# Nanobody side chains at the surface of a STAS domain

The target was a STAS domain-containing protein from Marinagarivorans, and the sequence used may represent just one domain of it.

Target sequence: MSQSVELELPENLTVAHVQALHEQLETLVDDKKNDSIIAHAKDVRRVDTAGLQLLLVAKEAAKERQISWVWDEPSDVLVGGARLLGMHTKLDIQ

The binder was a nanobody (VHH) of 120 residues, numbered sequentially rather than by an antibody scheme.

Starting design: QVQLQESGGGLVQAGGSLRLSCAASGRTDSIILMAWFRQTPGKEREFVAAIELRDGSELYADSVKGRLTISRGNAKNTVSLQMNVLKPDDTAVYYCAALVFYGGRYYLYWGQGTQVTVSS

Predicted structure:
Amino acid sequence: MSQSVELELPENLTVAHVQALHEQLETLVDDKKNDSIIAHAKDVRRVDTAGLQLLLVAKEAAKERQISWVWDEPSDVLVGGARLLGMHTKLDIQ
Amino acid sequence: QVQLQESGGGLVQAGGSLRLSCAASGRTDSIILMAWFRQTPGKEREFVAAIELRDGSELYADSVKGRLTISRGNAKNTVSLQMNVLKPDDTAVYYCAALVFYGGRYYLYWGQGTQVTVSS
């Protein structure tokens, strides 16, 4: 049985908040029933480079497991931040 | 076209503070983010912080969080960088940048830079 799972990204994607998100992402990418992740990113307002790197690692882990990753309404700070840091291509974020 | 003018750089002793400012002019309606980068001789330009002008959303490099704070300035299309507890390693040319979305494309504009020197 395959399923699409929804991930609600928090307002803060900073080093202080990364541990809980990391654990959530591991659970999602290790669940063999998941074949897609929908990342709801409209509420992201505070980001640091650790937060962006976590998202990249998770997206790459999903790709290795043939789990599709879909961005939903990514905030301007997330999209623009990824572009400023040269991560936008690897994150496939627009 | 967007033009950027930095100000506020200078010489300061370690532990001191400076406030940098950057004002954008020209076609500013399409600016998505304004940002600060810095560069020391022999190194590549390093991201410091960015802010989205419309809602104040912020992005920081891990290395500067807690000491350097980006904020929107009092004037339209102005941002500032409050720099506290400065260290000799913060010595660099600080550049303002503007990320613009126009015609379906992103463009990055740079200021001329302002020197910050932190003496021990």

The site on the target combined a strand (R46 to D48), nearby loop residues such as T14 and R45, and helical surface around T49 to L52 and D76 to L85. In the starting design, the binder's CDR2 and adjoining framework ran along the strand, while CDR1 and CDR3 met the helical stretch around G80.

Every structure here was predicted, and every verdict on binding was computed from those models, not measured. Each mutant was built on the incumbent, the best design up to that point, and compared with it. Substitutions always refer to the binder.

## The CDR loops around target residues 76 to 85

I32->L altered a CDR1 residue that only grazed the target's D76. Computed binding went down, and the mutant could not be placed on the target with confidence. So marginal a contact did little to explain the loss.

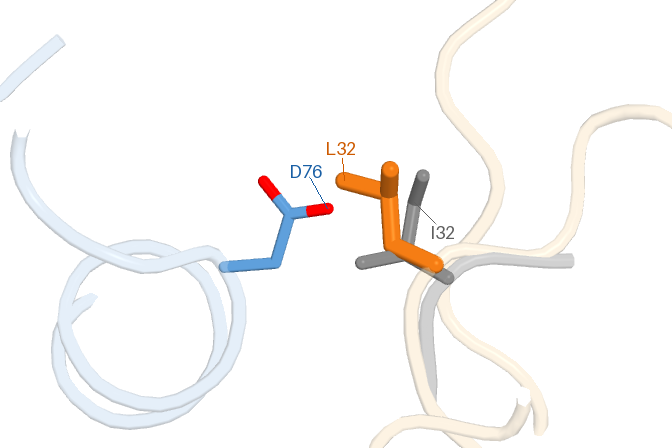
I32->L near target D76, with the old side chain in gray, the new one in orange and target residues in blue. Only one of the repeated predictions is pictured each time, with dashes for its possible hydrogen bonds; the discussion ignores those that don't recur across predictions.

S57->G removed a CDR2 side chain that had rested against the target's R45 and V77. The modelled interface improved, and this mutant became the incumbent. Glycine hardly reached either residue, but the binder's E52 now lay against target V77 and hydrogen-bonded to the backbone of D76 and V77. Having no side chain at 57 probably let the loop settle closer.

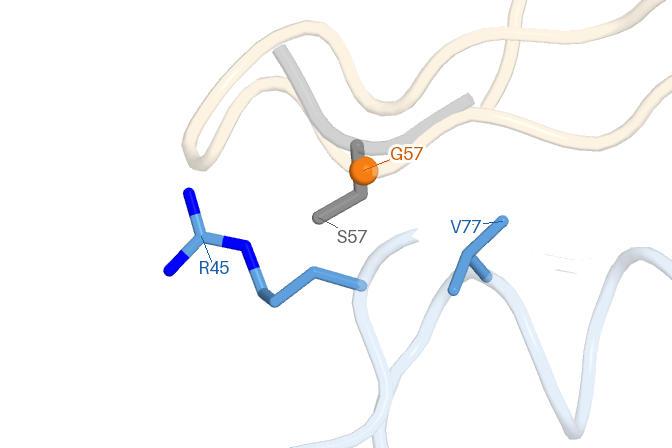
S57->G with target R45 and V77.

In CDR3, L108->F enlarged a residue that just brushed the target's L84. The mutant came out far behind in the prediction. Phenylalanine did make fuller contact with L84, but the binder's E52 lost its hydrogen bond to the target's D76 backbone. The ring may have shifted the binder's seating, so that a local gain carried a cost elsewhere.

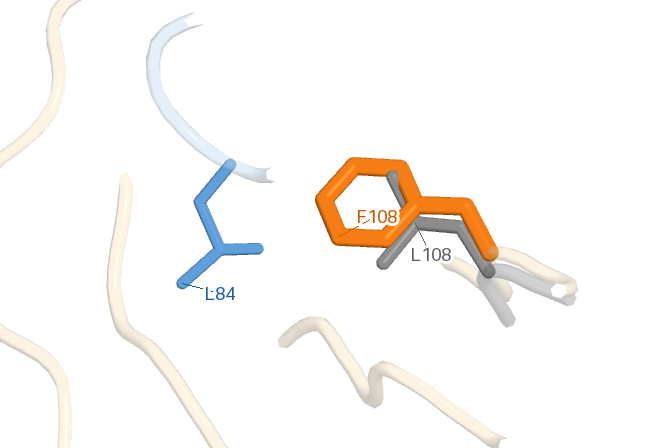
L108->F beside target L84.

E52->D shortened the CDR2 glutamate that touched target D76 and V77 and bonded to their backbone, while holding its negative charge near that of D76. Computed binding went up, and D52 joined G57 in the incumbent. Aspartate gave up those contacts and still sat near the like charge. However, the binder's D55 gained a salt bridge with target R45, and the binder's L99 reached target L84 as L33 left it. The shorter side chain seemed to permit a better overall fit.

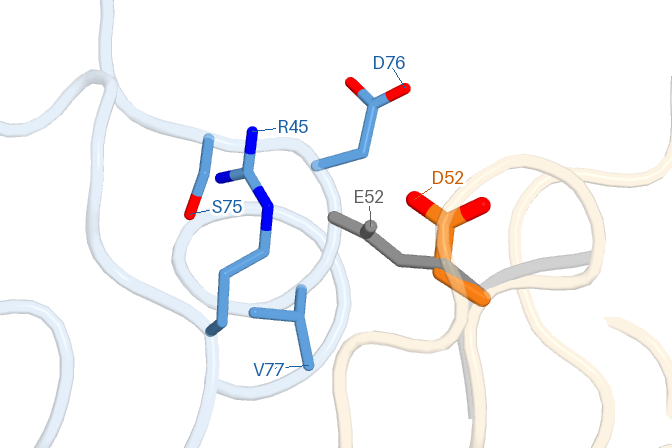
E52->D with target R45, S75, D76 and V77.

R54->Y replaced a CDR2 arginine that had no consistent contact with the target. The result was expected to be a weaker binder. Tyrosine found no lasting partner either, so the contacts left the decline unexplained.

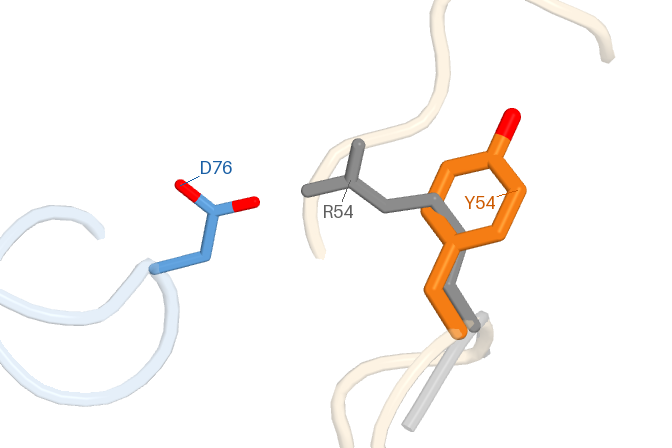
R54->Y shown with target D76.

L33->W put the largest side chain in place of a CDR1 leucine lying against the target's G80. The modelled interface deteriorated sharply, and no reliable pose emerged. A helical glycine leaves a shallow patch that a partner can approach closely, and tryptophan was probably too bulky for it.

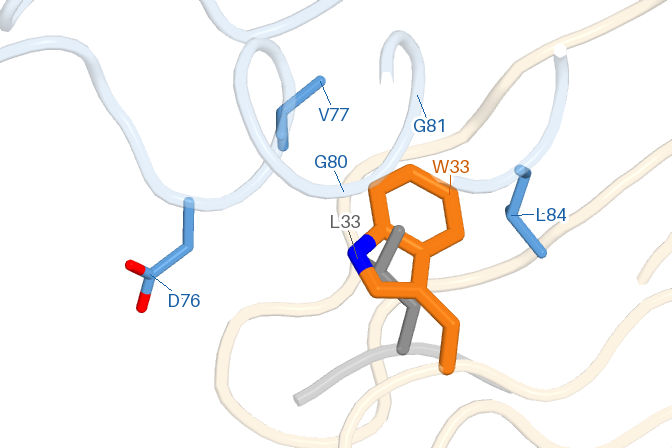
L33->W with target D76, V77, G80, G81 and L84.

L99->S/Y106->F changed CDR3 at the leucine covering target G80 and L84 and at the tyrosine leaning on target R83. Computed binding fell steeply, with the binder's placement left uncertain. Losing the leucine's nonpolar surface was a plausible cause, but the effect could not be separated from losing the tyrosine's hydroxyl.

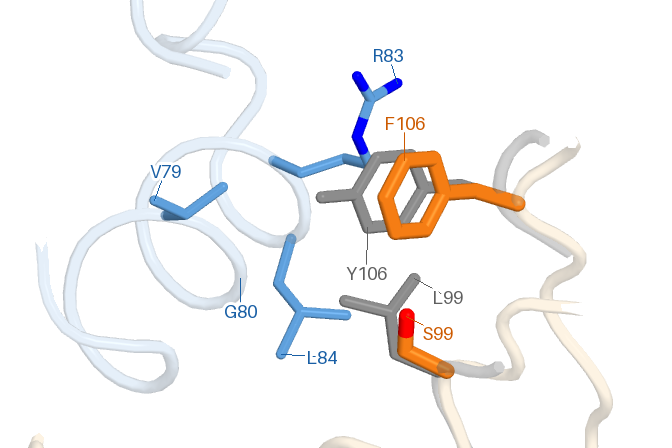
L99->S/Y106->F laid onto the earlier design's pose, with target V79, G80, R83 and L84.

Y106->R exchanged that same tyrosine, the partner of target R83, for a basic residue. This mutant came out behind in the prediction. Arginine still touched R83 but brought positive charges together, and the binder's L99 lost contact with target L84. An aromatic ring can lie along an arginine without that repulsion, which may have favored tyrosine.

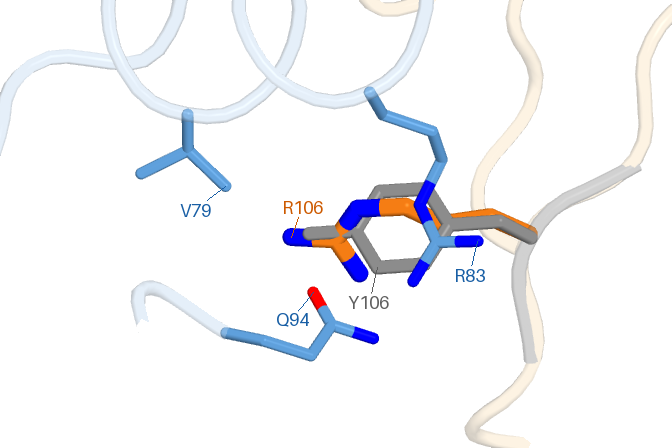
Y106->R with target V79, R83 and Q94.

R54->H again varied the CDR2 arginine that lacked a regular partner. Computed binding was essentially unchanged, and the incumbent stayed. Histidine made no persistent contact either. Since it was tolerated where tyrosine was not, arginine's charge alone seemed unlikely to explain the preferences here.

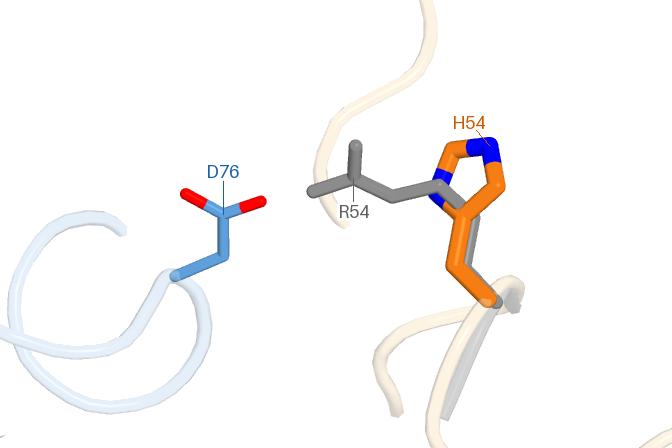
R54->H shown with target D76.

R54->H/L99->E paired that histidine with an acid in place of the leucine over target G80 and L84. The mutant was expected to be a much weaker binder, and its pose was unreliable. Because histidine alone had been neutral, L99->E was the likely cause. Burying a carboxylate against a nonpolar patch strips away its water and offers little in return.

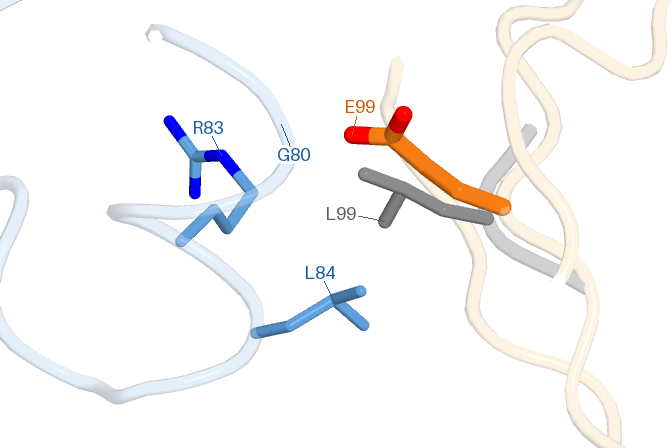
L99->E laid onto the earlier design's pose, with target G80, R83 and L84.

Y106->E swapped the ring that lay against target R83 for a negative charge. The modelled interface deteriorated. Glutamate did form a salt bridge with R83, and the binder's F47 and L59 gained contact with target L84 and L85, respectively. But the binder's I32 left target D76, while its D55 came near that like charge. With both charges trailing tyrosine at 106, the ring's broad surface appeared to matter more than an exposed ion pair.

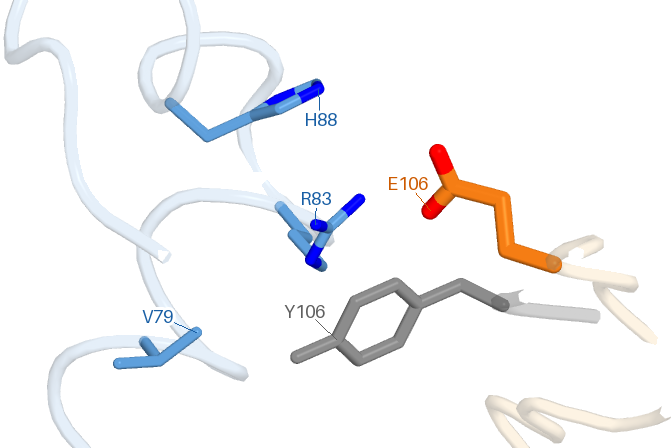
Y106->E with target V79, R83 and H88.

## The strand edge and the neighboring helices

E58->Q/L59->G altered the center of the CDR2 contact. The backbone of E58 had hydrogen-bonded to that of target R45 and V47, while L59 nestled among target V47, D48, L52 and G81. Computed binding dropped heavily, and the model gave no dependable pose. Glutamine could in principle keep the backbone bonds, so suspicion fell on glycine, which would empty a nonpolar space and loosen the strand. Neither substitution was tested alone.

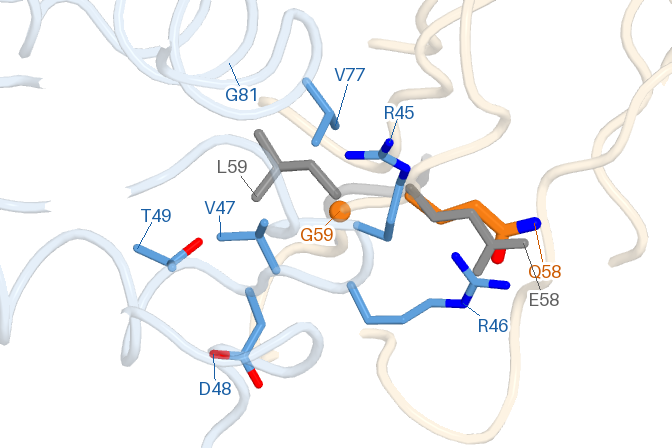
E58->Q/L59->G laid onto the earlier design's pose, with target R45 to T49, V77 and G81.

L33->E/L59->H/Y106->E replaced the leucine on target G80, the leucine among target V47, D48, L52 and G81, and the tyrosine on target R83. The mutant finished far behind in the prediction and could not be positioned reliably. Y106->E had already been unfavorable alone, and polar groups at both leucine sites probably added to the damage, in unknown shares.

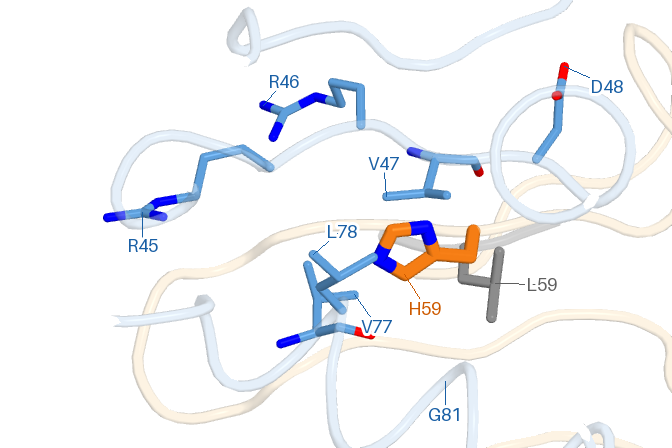
L59->H laid onto the earlier design's pose, with target R45 to D48, V77, L78 and G81.

G57->E put a long acidic side chain where glycine had only skimmed target R45 and V77. The modelled interface deteriorated badly, leaving no trustworthy pose. Although R45 offered an opposite charge, the order of glycine, then serine, then glutamate suggested that space or backbone flexibility governed this position.

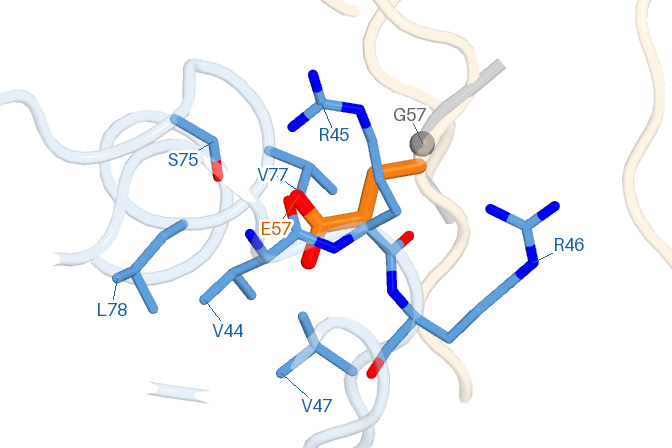
G57->E laid onto the earlier design's pose, with target V44 to V47, S75, V77 and L78.

L33->F substituted an aromatic ring for the leucine facing target G80. Computed binding went down by a wide margin. Phenylalanine touched more of the helix, spanning V77, G80, G81 and L84, and other binder residues also gained helical contacts. Yet the binder's E58 lost its backbone bond to target R45, and D55 no longer pressed against that arginine. The extra bulk may have levered CDR2 away from the end of the strand.

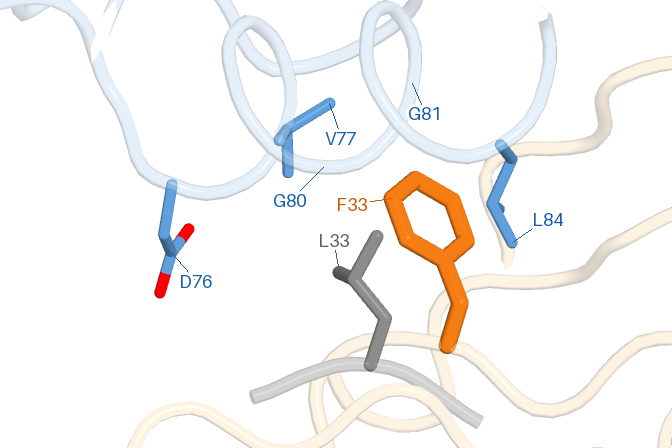
L33->F with target D76, V77, G80, G81 and L84.

L33->N offered target G80 a polar side chain of roughly the leucine's size. The prediction placed it far behind the incumbent. Asparagine made only glancing contact with G80, G81 and L84, and the binder's I32 lost touch with target D76. Together with the aromatic mutants, this suggested that position 33 needed both moderate size and nonpolar character.

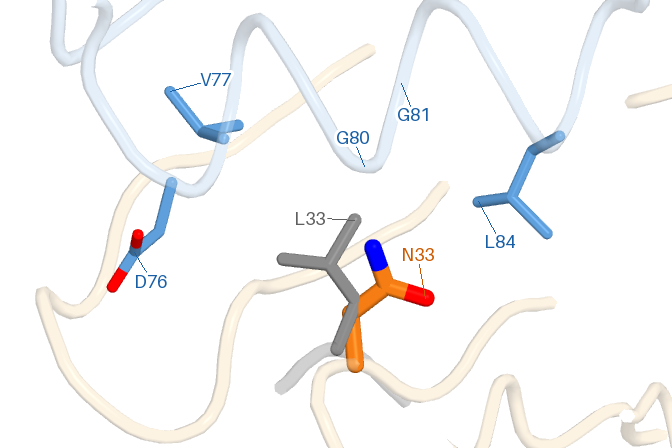
L33->N with target D76, V77, G80, G81 and L84.

I32->L/E58->W changed the isoleucine that now rested on target D76 and the glutamate whose backbone paired with target R45 and V47. This mutant was expected to be a stronger binder, and both substitutions entered the incumbent. L32 kept the D76 contact, while W58 preserved the backbone bonds and laid its ring against target T14 and R46. The binder's L33, F47 and L59 also gained target V77, L84 and L85, respectively, though L59 lost D48. Tryptophan's added surface was the likelier source of the gain, since I32->L had been unfavorable in the starting design, but E58->W was never tested alone.

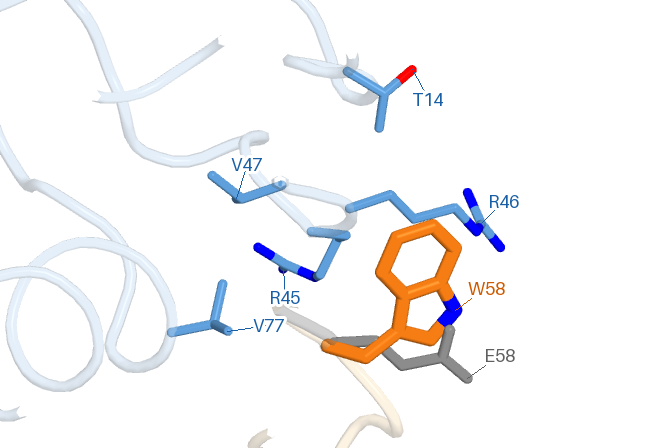
E58->W with target T14, R45, R46, V47 and V77.

D55->N/L59->F/Y107->N replaced the aspartate salt-bridged to target R45, the leucine among target V47, L52, G81 and L85, and a CDR3 tyrosine with no regular contact. Computed binding went up, and all three were carried forward. N55 stayed against R45 without the salt bridge, and N107 remained out of steady contact. F59 kept the leucine's partners and added target D48, while the binder's L32 drew away from target D76. Fuller packing at 59 was a reasonable explanation, although no single substitution could be credited.

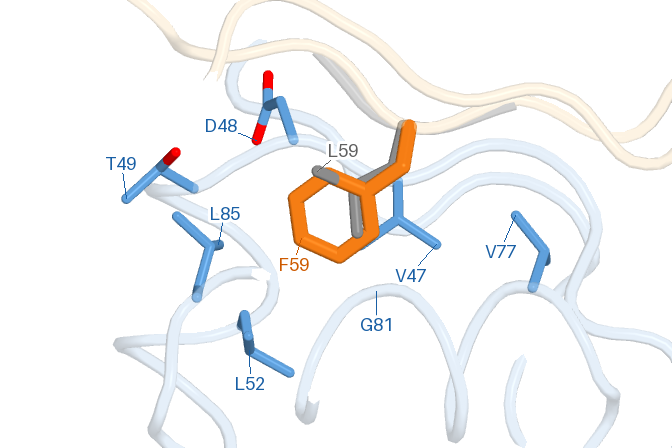
L59->F with target V47, D48, T49, L52, V77, G81 and L85.

L33->F/G57->L/F59->D changed the leucine on target V77 and G80, the glycine skimming target R45 and V77, and the phenylalanine seated between the target's strand and helices. The modelled interface deteriorated severely, and the pose became uncertain. L33->F had already fared poorly alone, leucine probably crowded position 57, and aspartate would bring a charge into a largely nonpolar site near target D48. Their separate effects remained unknown.

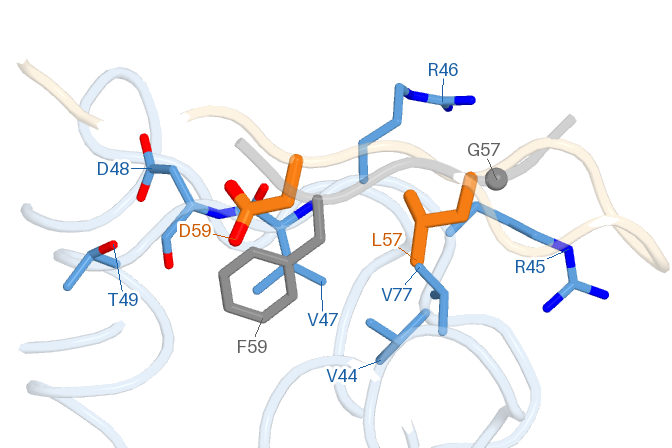
G57->L/F59->D laid onto the earlier design's pose, with target V44 to T49 and V77.

## The whole interface

The best design overall carried I32->L/E52->D/D55->N/S57->G/E58->W/L59->F/Y107->N. It came out far ahead of the starting design in the prediction, with a confidently modelled interface.

Final design: QVQLQESGGGLVQAGGSLRLSCAASGRTDSILLMAWFRQTPGKEREFVAAIDLRNGGWFYADSVKGRLTISRGNAKNTVSLQMNVLKPDDTAVYYCAALVFYGGRYNLYWGQGTQVTVSS

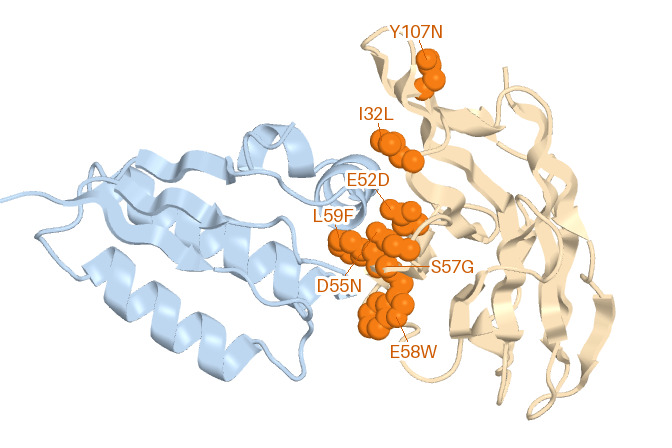
The whole final complex, with the target in pale blue, the binder in pale orange and side chains that differ from the start as orange spheres.

Along the target's strand, the predictions favored keeping the backbone pairing of binder positions 58 and 60 with target R45, V47 and T49. The best design surrounded that pairing with aromatic surface: W58 against target T14 and R46, and F59 among target V47, L52, G81 and L85. The framework, never varied, added a salt bridge from K65 to target D48, hydrogen bonds from D62 to the target's T49 and A50 backbone, and nonpolar contact from F37 and F47 around target L84.

Over the helix bearing target G80 and L84, the predictions favored leucine at binder positions 33, 99 and 108, with tyrosine at 106 against target R83. In CDR2 they preferred glycine at 57 and the shorter acid at 52. The binder's R54 formed a salt bridge with target D76 in the final model, although histidine had served about as well earlier.

The changes to avoid, by these predictions, were aromatic bulk at 33 or 108, a polar residue at 33, a long side chain at 57 and a charge at 106. Small or polar replacements at 59 and 99 also looked unfavorable, though they appeared only in combinations. An added contact or salt bridge was no guarantee of stronger computed binding, especially when contacts elsewhere were lost.